Biochemist: A tryptophan on one of the target's strands marks this site, with a cluster of lysines and arginines nearby. The target is a virulence factor domain-containing protein from Cellvibrionales, possibly just one domain of it: MQKIEVFWRDIPAQILVKSGRVRGKVLLTHRFQAAIDRAAMRAGKGSSDDYLQDWRRVTSTIEGEGSPQALAQQFADAVEAAYSDADIKQLVAAKGLRVASA

The starting binder is a nanobody, numbered sequentially along its chain, as is the target: EVQLVESGGGLVEAGGSLRLSCVASGLTSSDMAMAWFRQVPGQEREFVSHIRWSDGSTYYADSVKGRFTISRDNAKNAMYLQMNELKPDDTAVYYCAADESRYSSGTHPDDYDFWGQGTQVTVSS

Computed backbone of the complex, before any changes:
Amino acid sequence: MQKIEVFWRDIPAQILVKSGRVRGKVLLTHRFQAAIDRAAMRAGKGSSDDYLQDWRRVTSTIEGEGSPQALAQQFADAVEAAYSDADIKQLVAAKGLRVASA
Amino acid sequence: EVQLVESGGGLVEAGGSLRLSCVASGLTSSDMAMAWFRQVPGQEREFVSHIRWSDGSTYYADSVKGRFTISRDNAKNAMYLQMNELKPDDTAVYYCAADESRYSSGTHPDDYDFWGQGTQVTVSS
């Protein structure tokens, strides 16, 4: 079973869990969505190819009980709990990057 | 229930043109994106192009950029792919796909929740 974490730069956006043909998908909440929009604006990447190039995916193999959708929700809940509003504000200020320098 | 229906595929000579259509029903989000993917037997589905419904922004795979044009008709919930200067390498089953969110690159099959059944495009040399 695979877990797929979708990020814009370093800002989480979605969690997917795949098992064969079955897929679970959970969008993170509005504060992450707004953070991505604001970080992209600050980076000068409000549209077009430049914005899309910064999307990335992290795939890992997982084991778990329950449906792919239930697992995706569990992982999404864990991400929501792991990021404070202050953490998100720092990501926005850094244009979506965890590290302030390239 | 979301349904996507493709049409417009067929056989065409190299250098020719085809226009694909996809009509969607049951979609409820104004933030949706729709896309074209294509697949050759034995290969993974390949991204062709997408369009975001909210602002009309478009994106193309490098292999089709300048030759293919994606467009939409919001009133009909329809998406079109104008394919010009077709090459034998464009031969594939073309799939319409839809995602009711905008928080992904929109370039992976996994980004899309809903799929049509596909329409065959064959480009002869």

Structural biologist: That tryptophan is Trp55, and the nanobody approaches it mainly through CDR3. All structures and binding effects here are model predictions, so experiments might show something different.

Biochemist: What does D111Y do in CDR3?

Structural biologist: It is predicted to bind much worse. The binder's Asp111 forms a salt bridge with target Arg57 and a backbone hydrogen bond to Lys25. With tyrosine, no reliable binding arrangement emerges, suggesting this spot needs a small, negatively charged side chain. The starting design remains our reference.

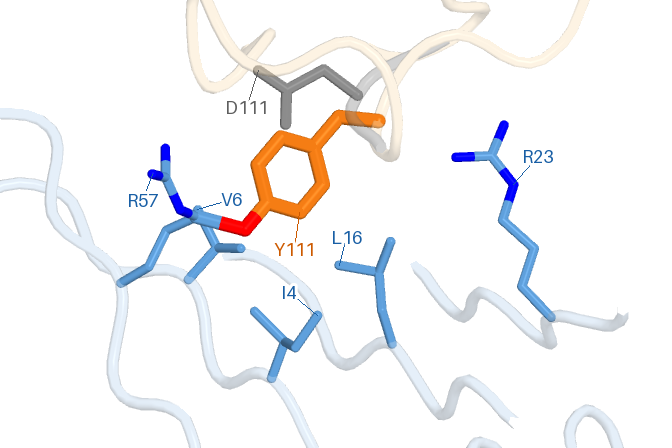
D111Y near target Ile4, Val6, Leu16, Arg23 and Arg57, with the old side chain gray, the new one orange and target residues blue. Each close-up shows one of several predicted models, with close polar atoms joined by dashes; some don't hold up in repeat predictions, and the text doesn't count them.

Biochemist: And S101T, in the same loop?

Structural biologist: Predicted binding is about the same. Serine and threonine both rest against target Leu27, so the extra methyl group seems to add little here. Serine stays.

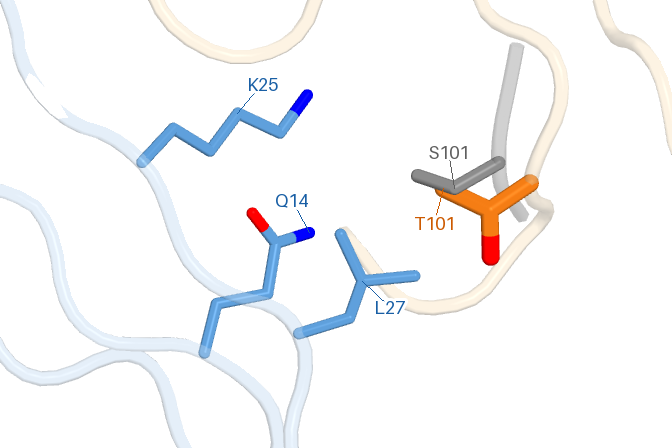
S101T beside target Gln14, Lys25 and Leu27.

Biochemist: What about S101T/R102K?

Structural biologist: Predicted binding is essentially unchanged. Thr101 still meets target Leu27, and lysine keeps the positive charge, taking over arginine's salt bridge to target Asp37. Neither mutation is kept.

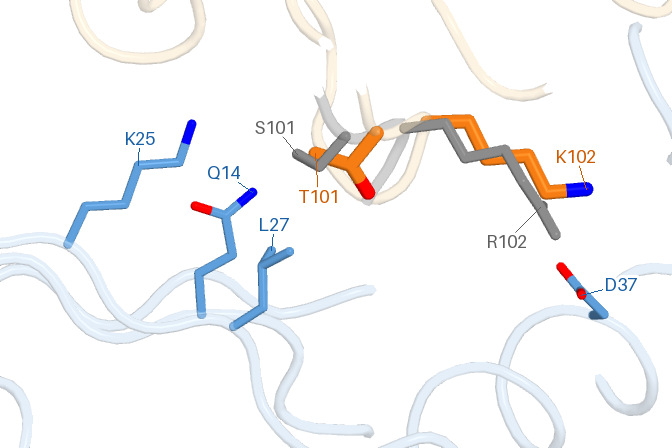
S101T/R102K with target Gln14, Lys25, Leu27 and Asp37.

Biochemist: How does M32A in CDR1 fare?

Structural biologist: It is predicted to bind about as well as the reference, which stays. Neither side chain makes lasting contact with the target. Elsewhere, binder Asp110 gains contact with target Leu16, while binder Asp99 loses its salt bridge to Lys25.

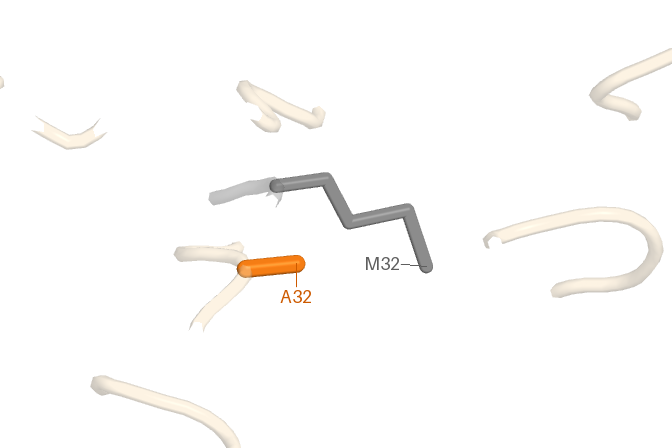
M32A, with no target residue close enough to draw.

Biochemist: And its neighbor, A33R?

Structural biologist: Predicted binding is much stronger, making this the new reference. The contacts don't explain it: neither alanine nor arginine steadily touches the target, and the bridge from Asp99 to target Lys25 disappears. Arginine might influence how the binder's loops sit, but that is conjecture.

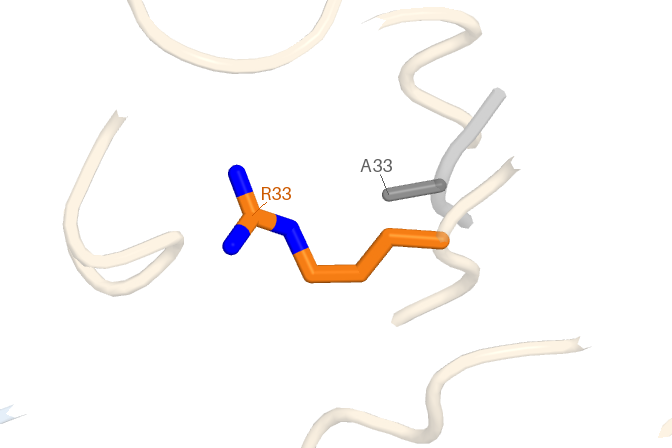
A33R, with no target residue near enough to show.

Biochemist: What does R102K do on that background?

Structural biologist: There is no appreciable change in predicted binding. This time lysine fails to hold arginine's salt bridge with target Asp37, which suggests that the bridge is dispensable. Arg102 remains.

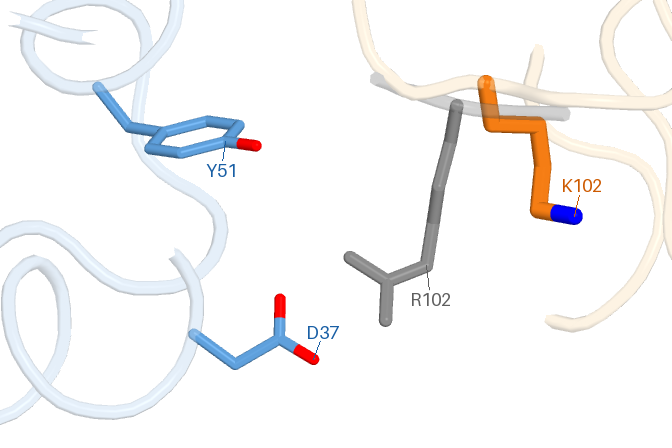
R102K near target Asp37 and Tyr51.

Biochemist: What happens with Y59Q in CDR2?

Structural biologist: That design is predicted to bind worse. The binder's Tyr59 lies against Asp49 and Leu52 in a helical part of the target, whereas glutamine only grazes Leu52. The broad ring probably covers this surface better than a flexible polar chain, and we keep it.

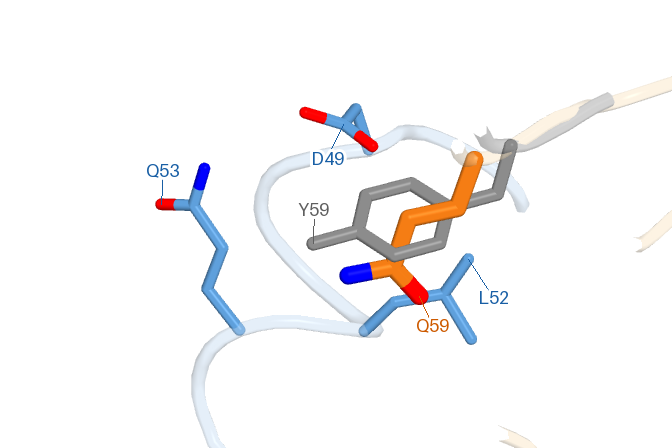
Y59Q beside target Asp49, Leu52 and Gln53.

Biochemist: And R52L, also in CDR2?

Structural biologist: It is predicted to bind better and becomes the reference. Binder position 52 has no persistent target contact with either residue. Asp99 regains its bridge to target Lys25, though, while Asp110 loses its packing against target Lys18. The benefit is presumably indirect, since that bridge has not consistently tracked the outcomes.

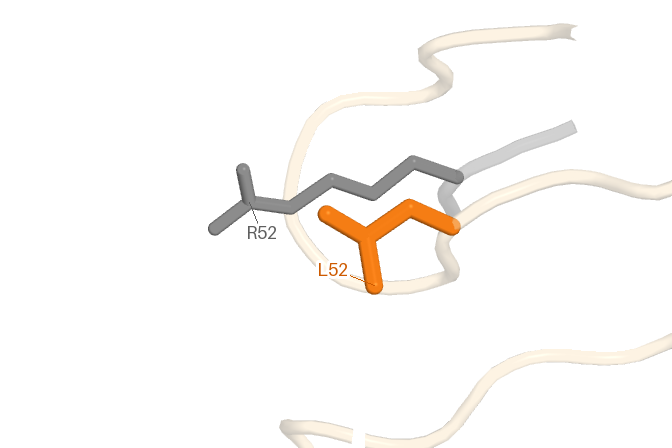
R52L, with no target residue close enough to draw.

Biochemist: What about combining M32A/S101T now?

Structural biologist: Predicted binding is stronger, and both join the reference. The contacts offer no explanation, with position 32 still off the target and Thr101 meeting target Leu27 as serine does. Each was neutral alone in the starting design, so we cannot tell whether one mutation, the pairing or the new background is responsible.

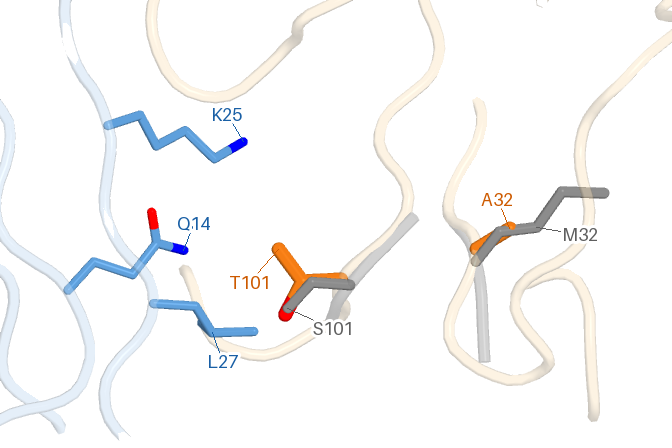
M32A/S101T, with target Gln14, Lys25 and Leu27.

Biochemist: Back in CDR3, what does D110S do?

Structural biologist: Predicted binding holds roughly level. Asp110 touches target Leu16, forms salt bridges with Lys18 and Arg57, and makes a backbone hydrogen bond to Arg23. Serine retains that backbone bond and hydrogen-bonds to Arg57, which apparently suffices without the charge. The reference keeps aspartate.

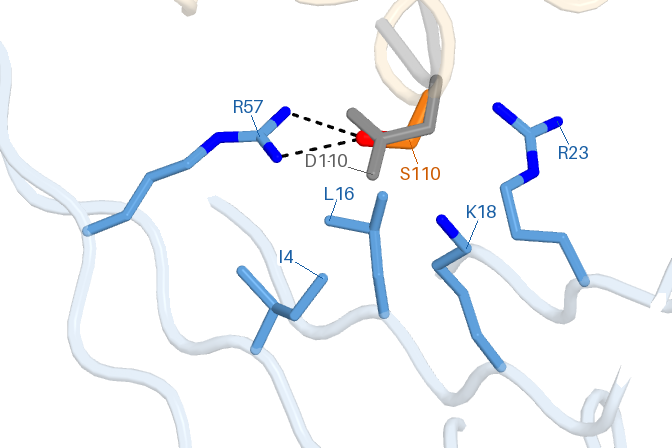
D110S among target Ile4, Leu16, Lys18, Arg23 and Arg57.

Biochemist: How about S104V?

Structural biologist: Predicted binding is far weaker, so serine stays. Ser104 just brushes target Val6, Gln14, Leu52 and Trp55, whereas valine settles against Gln14. Binder Asp110 also shifts its packing from target Leu16 to Lys18, and binder Tyr112 gains a backbone hydrogen bond to Arg23. A branched, nonpolar side chain may push the loop out of position.

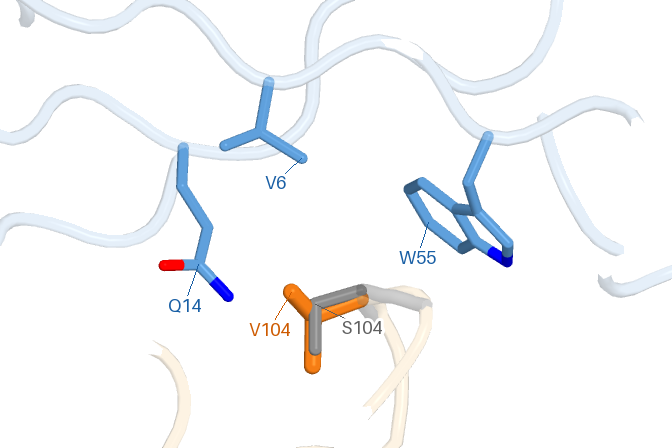
S104V beside target Val6, Gln14 and Trp55.

Biochemist: And S104F at the same position?

Structural biologist: It is predicted to bind worse, though less severely than valine, and is set aside. The ring only skims target Gln14, Leu52 and Trp55, and Asp110 makes the same shift. Size alone cannot explain the order, but both results suggest that small, polar serine suits this spot.

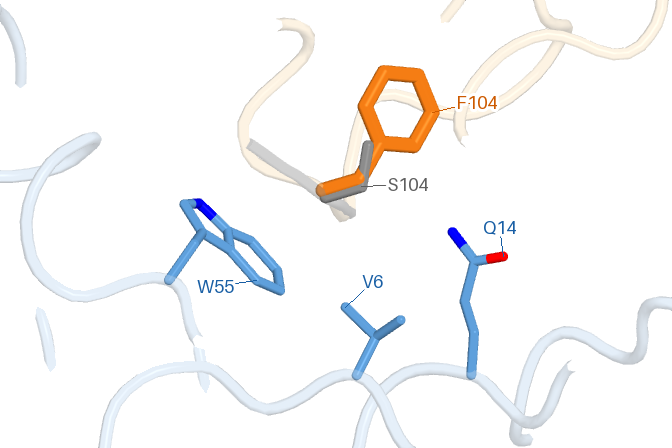
S104F beside target Val6, Gln14 and Trp55.

Biochemist: What comes of Y112K?

Structural biologist: Predicted binding is weaker, and the reference stands. Both residues make only glancing contact with target Arg23, but Asp99 loses its bridge to target Lys25. A positive charge may be unwelcome beside these basic residues, or the tyrosine may support CDR3's shape.

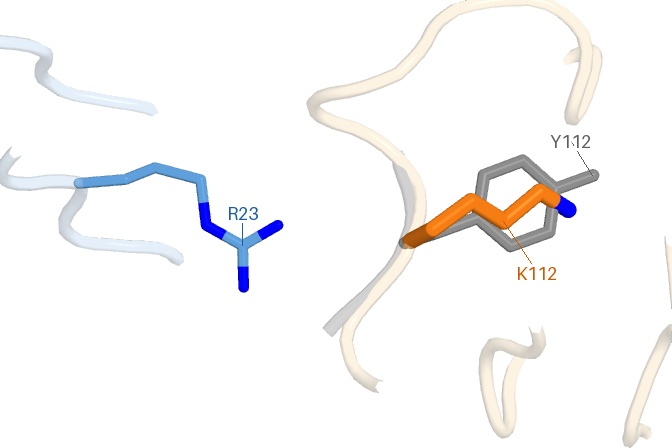
Y112K near target Arg23.

Biochemist: What about R102L/D110W?

Structural biologist: The pair is predicted to bind much worse and is dropped. Leu102 trades the bridge to target Asp37 for a backbone hydrogen bond to Gln14. Trp110 keeps the backbone bond to target Arg23 and leans on Lys18, Arg21 and Arg23, but loses aspartate's salt bridges and Leu16 contact. Binder Thr101 moves from Leu27 to Lys25, and Tyr103 picks up Leu27. Earlier designs tolerate losing either position's bridges, so a rearranged loop or their combined loss may be responsible. Neither mutation can be singled out.

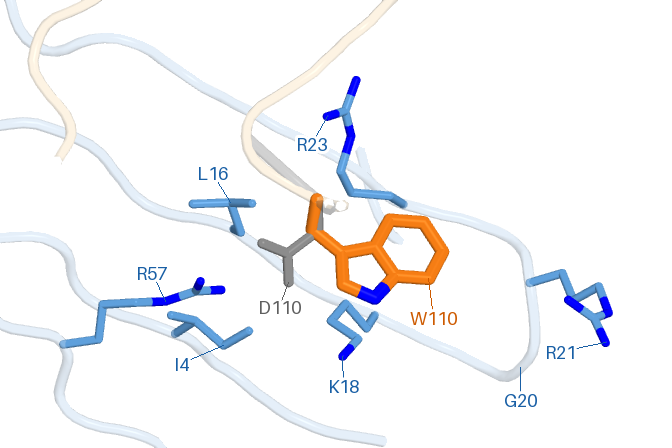
D110W among target Ile4, Leu16, Lys18, Gly20, Arg21, Arg23 and Arg57.

Biochemist: And D55L/D110E?

Structural biologist: Predicted binding is much the same, so neither is adopted. The binder's position 55, in CDR2, has no stable target contact before or after. Glutamate reproduces Asp110's contacts with target Leu16, Lys18, Arg23 and Arg57, suggesting there is room for a slightly longer acid.

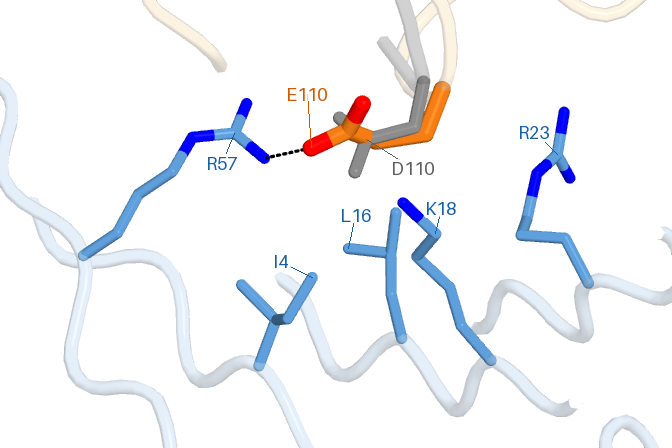
D110E among target Ile4, Leu16, Lys18, Arg23 and Arg57.

Biochemist: How does T58N/Y103H turn out?

Structural biologist: Predicted binding is much weaker. In CDR2, Asn58 loses threonine's faint contact with target Asp49. In CDR3, Tyr103 nestles against target Gln33, Ile36, Asp37 and Trp55 and hydrogen-bonds to Asp37. Histidine retains only Gln33 and the backbone bond to Gln14. The binder's Asp99 and Arg102 bridges vanish too, along with Asp111's backbone bond to Lys25. Losing tyrosine's larger ring and hydroxyl is the likelier cause, although this design doesn't isolate it. Both mutations are left out.

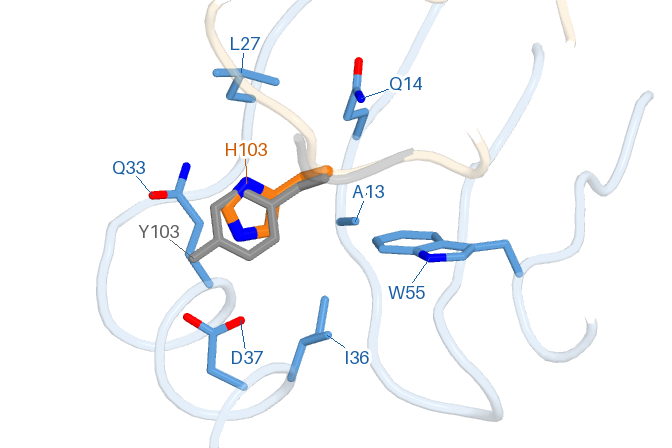
Y103H with target Ala13, Gln14, Leu27, Gln33, Ile36, Asp37 and Trp55.

Biochemist: Which design is best overall?

Structural biologist: The one carrying M32A/A33R/R52L/S101T, which is predicted to bind much better than the start, with a confidently modelled interface. Its sequence is: EVQLVESGGGLVEAGGSLRLSCVASGLTSSDARMAWFRQVPGQEREFVSHILWSDGSTYYADSVKGRFTISRDNAKNAMYLQMNELKPDDTAVYYCAADETRYSSGTHPDDYDFWGQGTQVTVSS

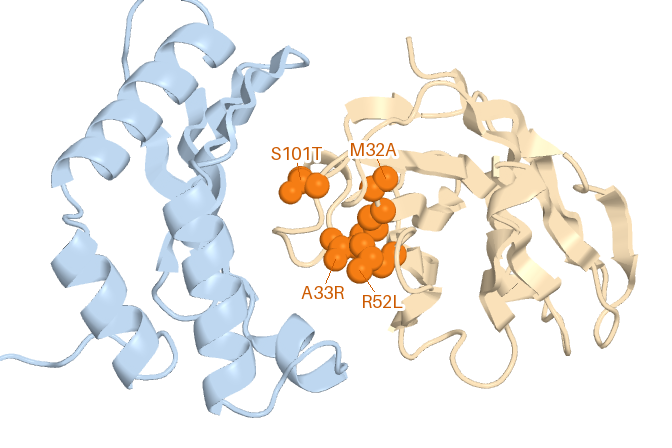
The final complex, with the target pale blue, the binder pale orange and side chains that differ from the start as orange spheres.

Biochemist: So what does this target want from a binder?

Structural biologist: The predictions favor a CDR3 that brings acids to the target's basic strands. Asp111 pairs with Arg57, accompanied by Asp99 and Asp113 at Lys25 and Arg23, while position 110 accepts aspartate, glutamate or serine. They also favor tyrosine at binder position 103, between target Ile36, Asp37 and Trp55, and at 59, against target Leu52. Position 104 does best as serine, and 102 takes arginine or lysine. Away from direct contact, the binder's Arg33 and Leu52 help, as does Ala32 together with Thr101, which rests on target Leu27.

The predictions argue against tyrosine at 111, nonpolar replacements at 104, lysine at 112 and glutamine at 59, as well as the pairs R102L/D110W and T58N/Y103H.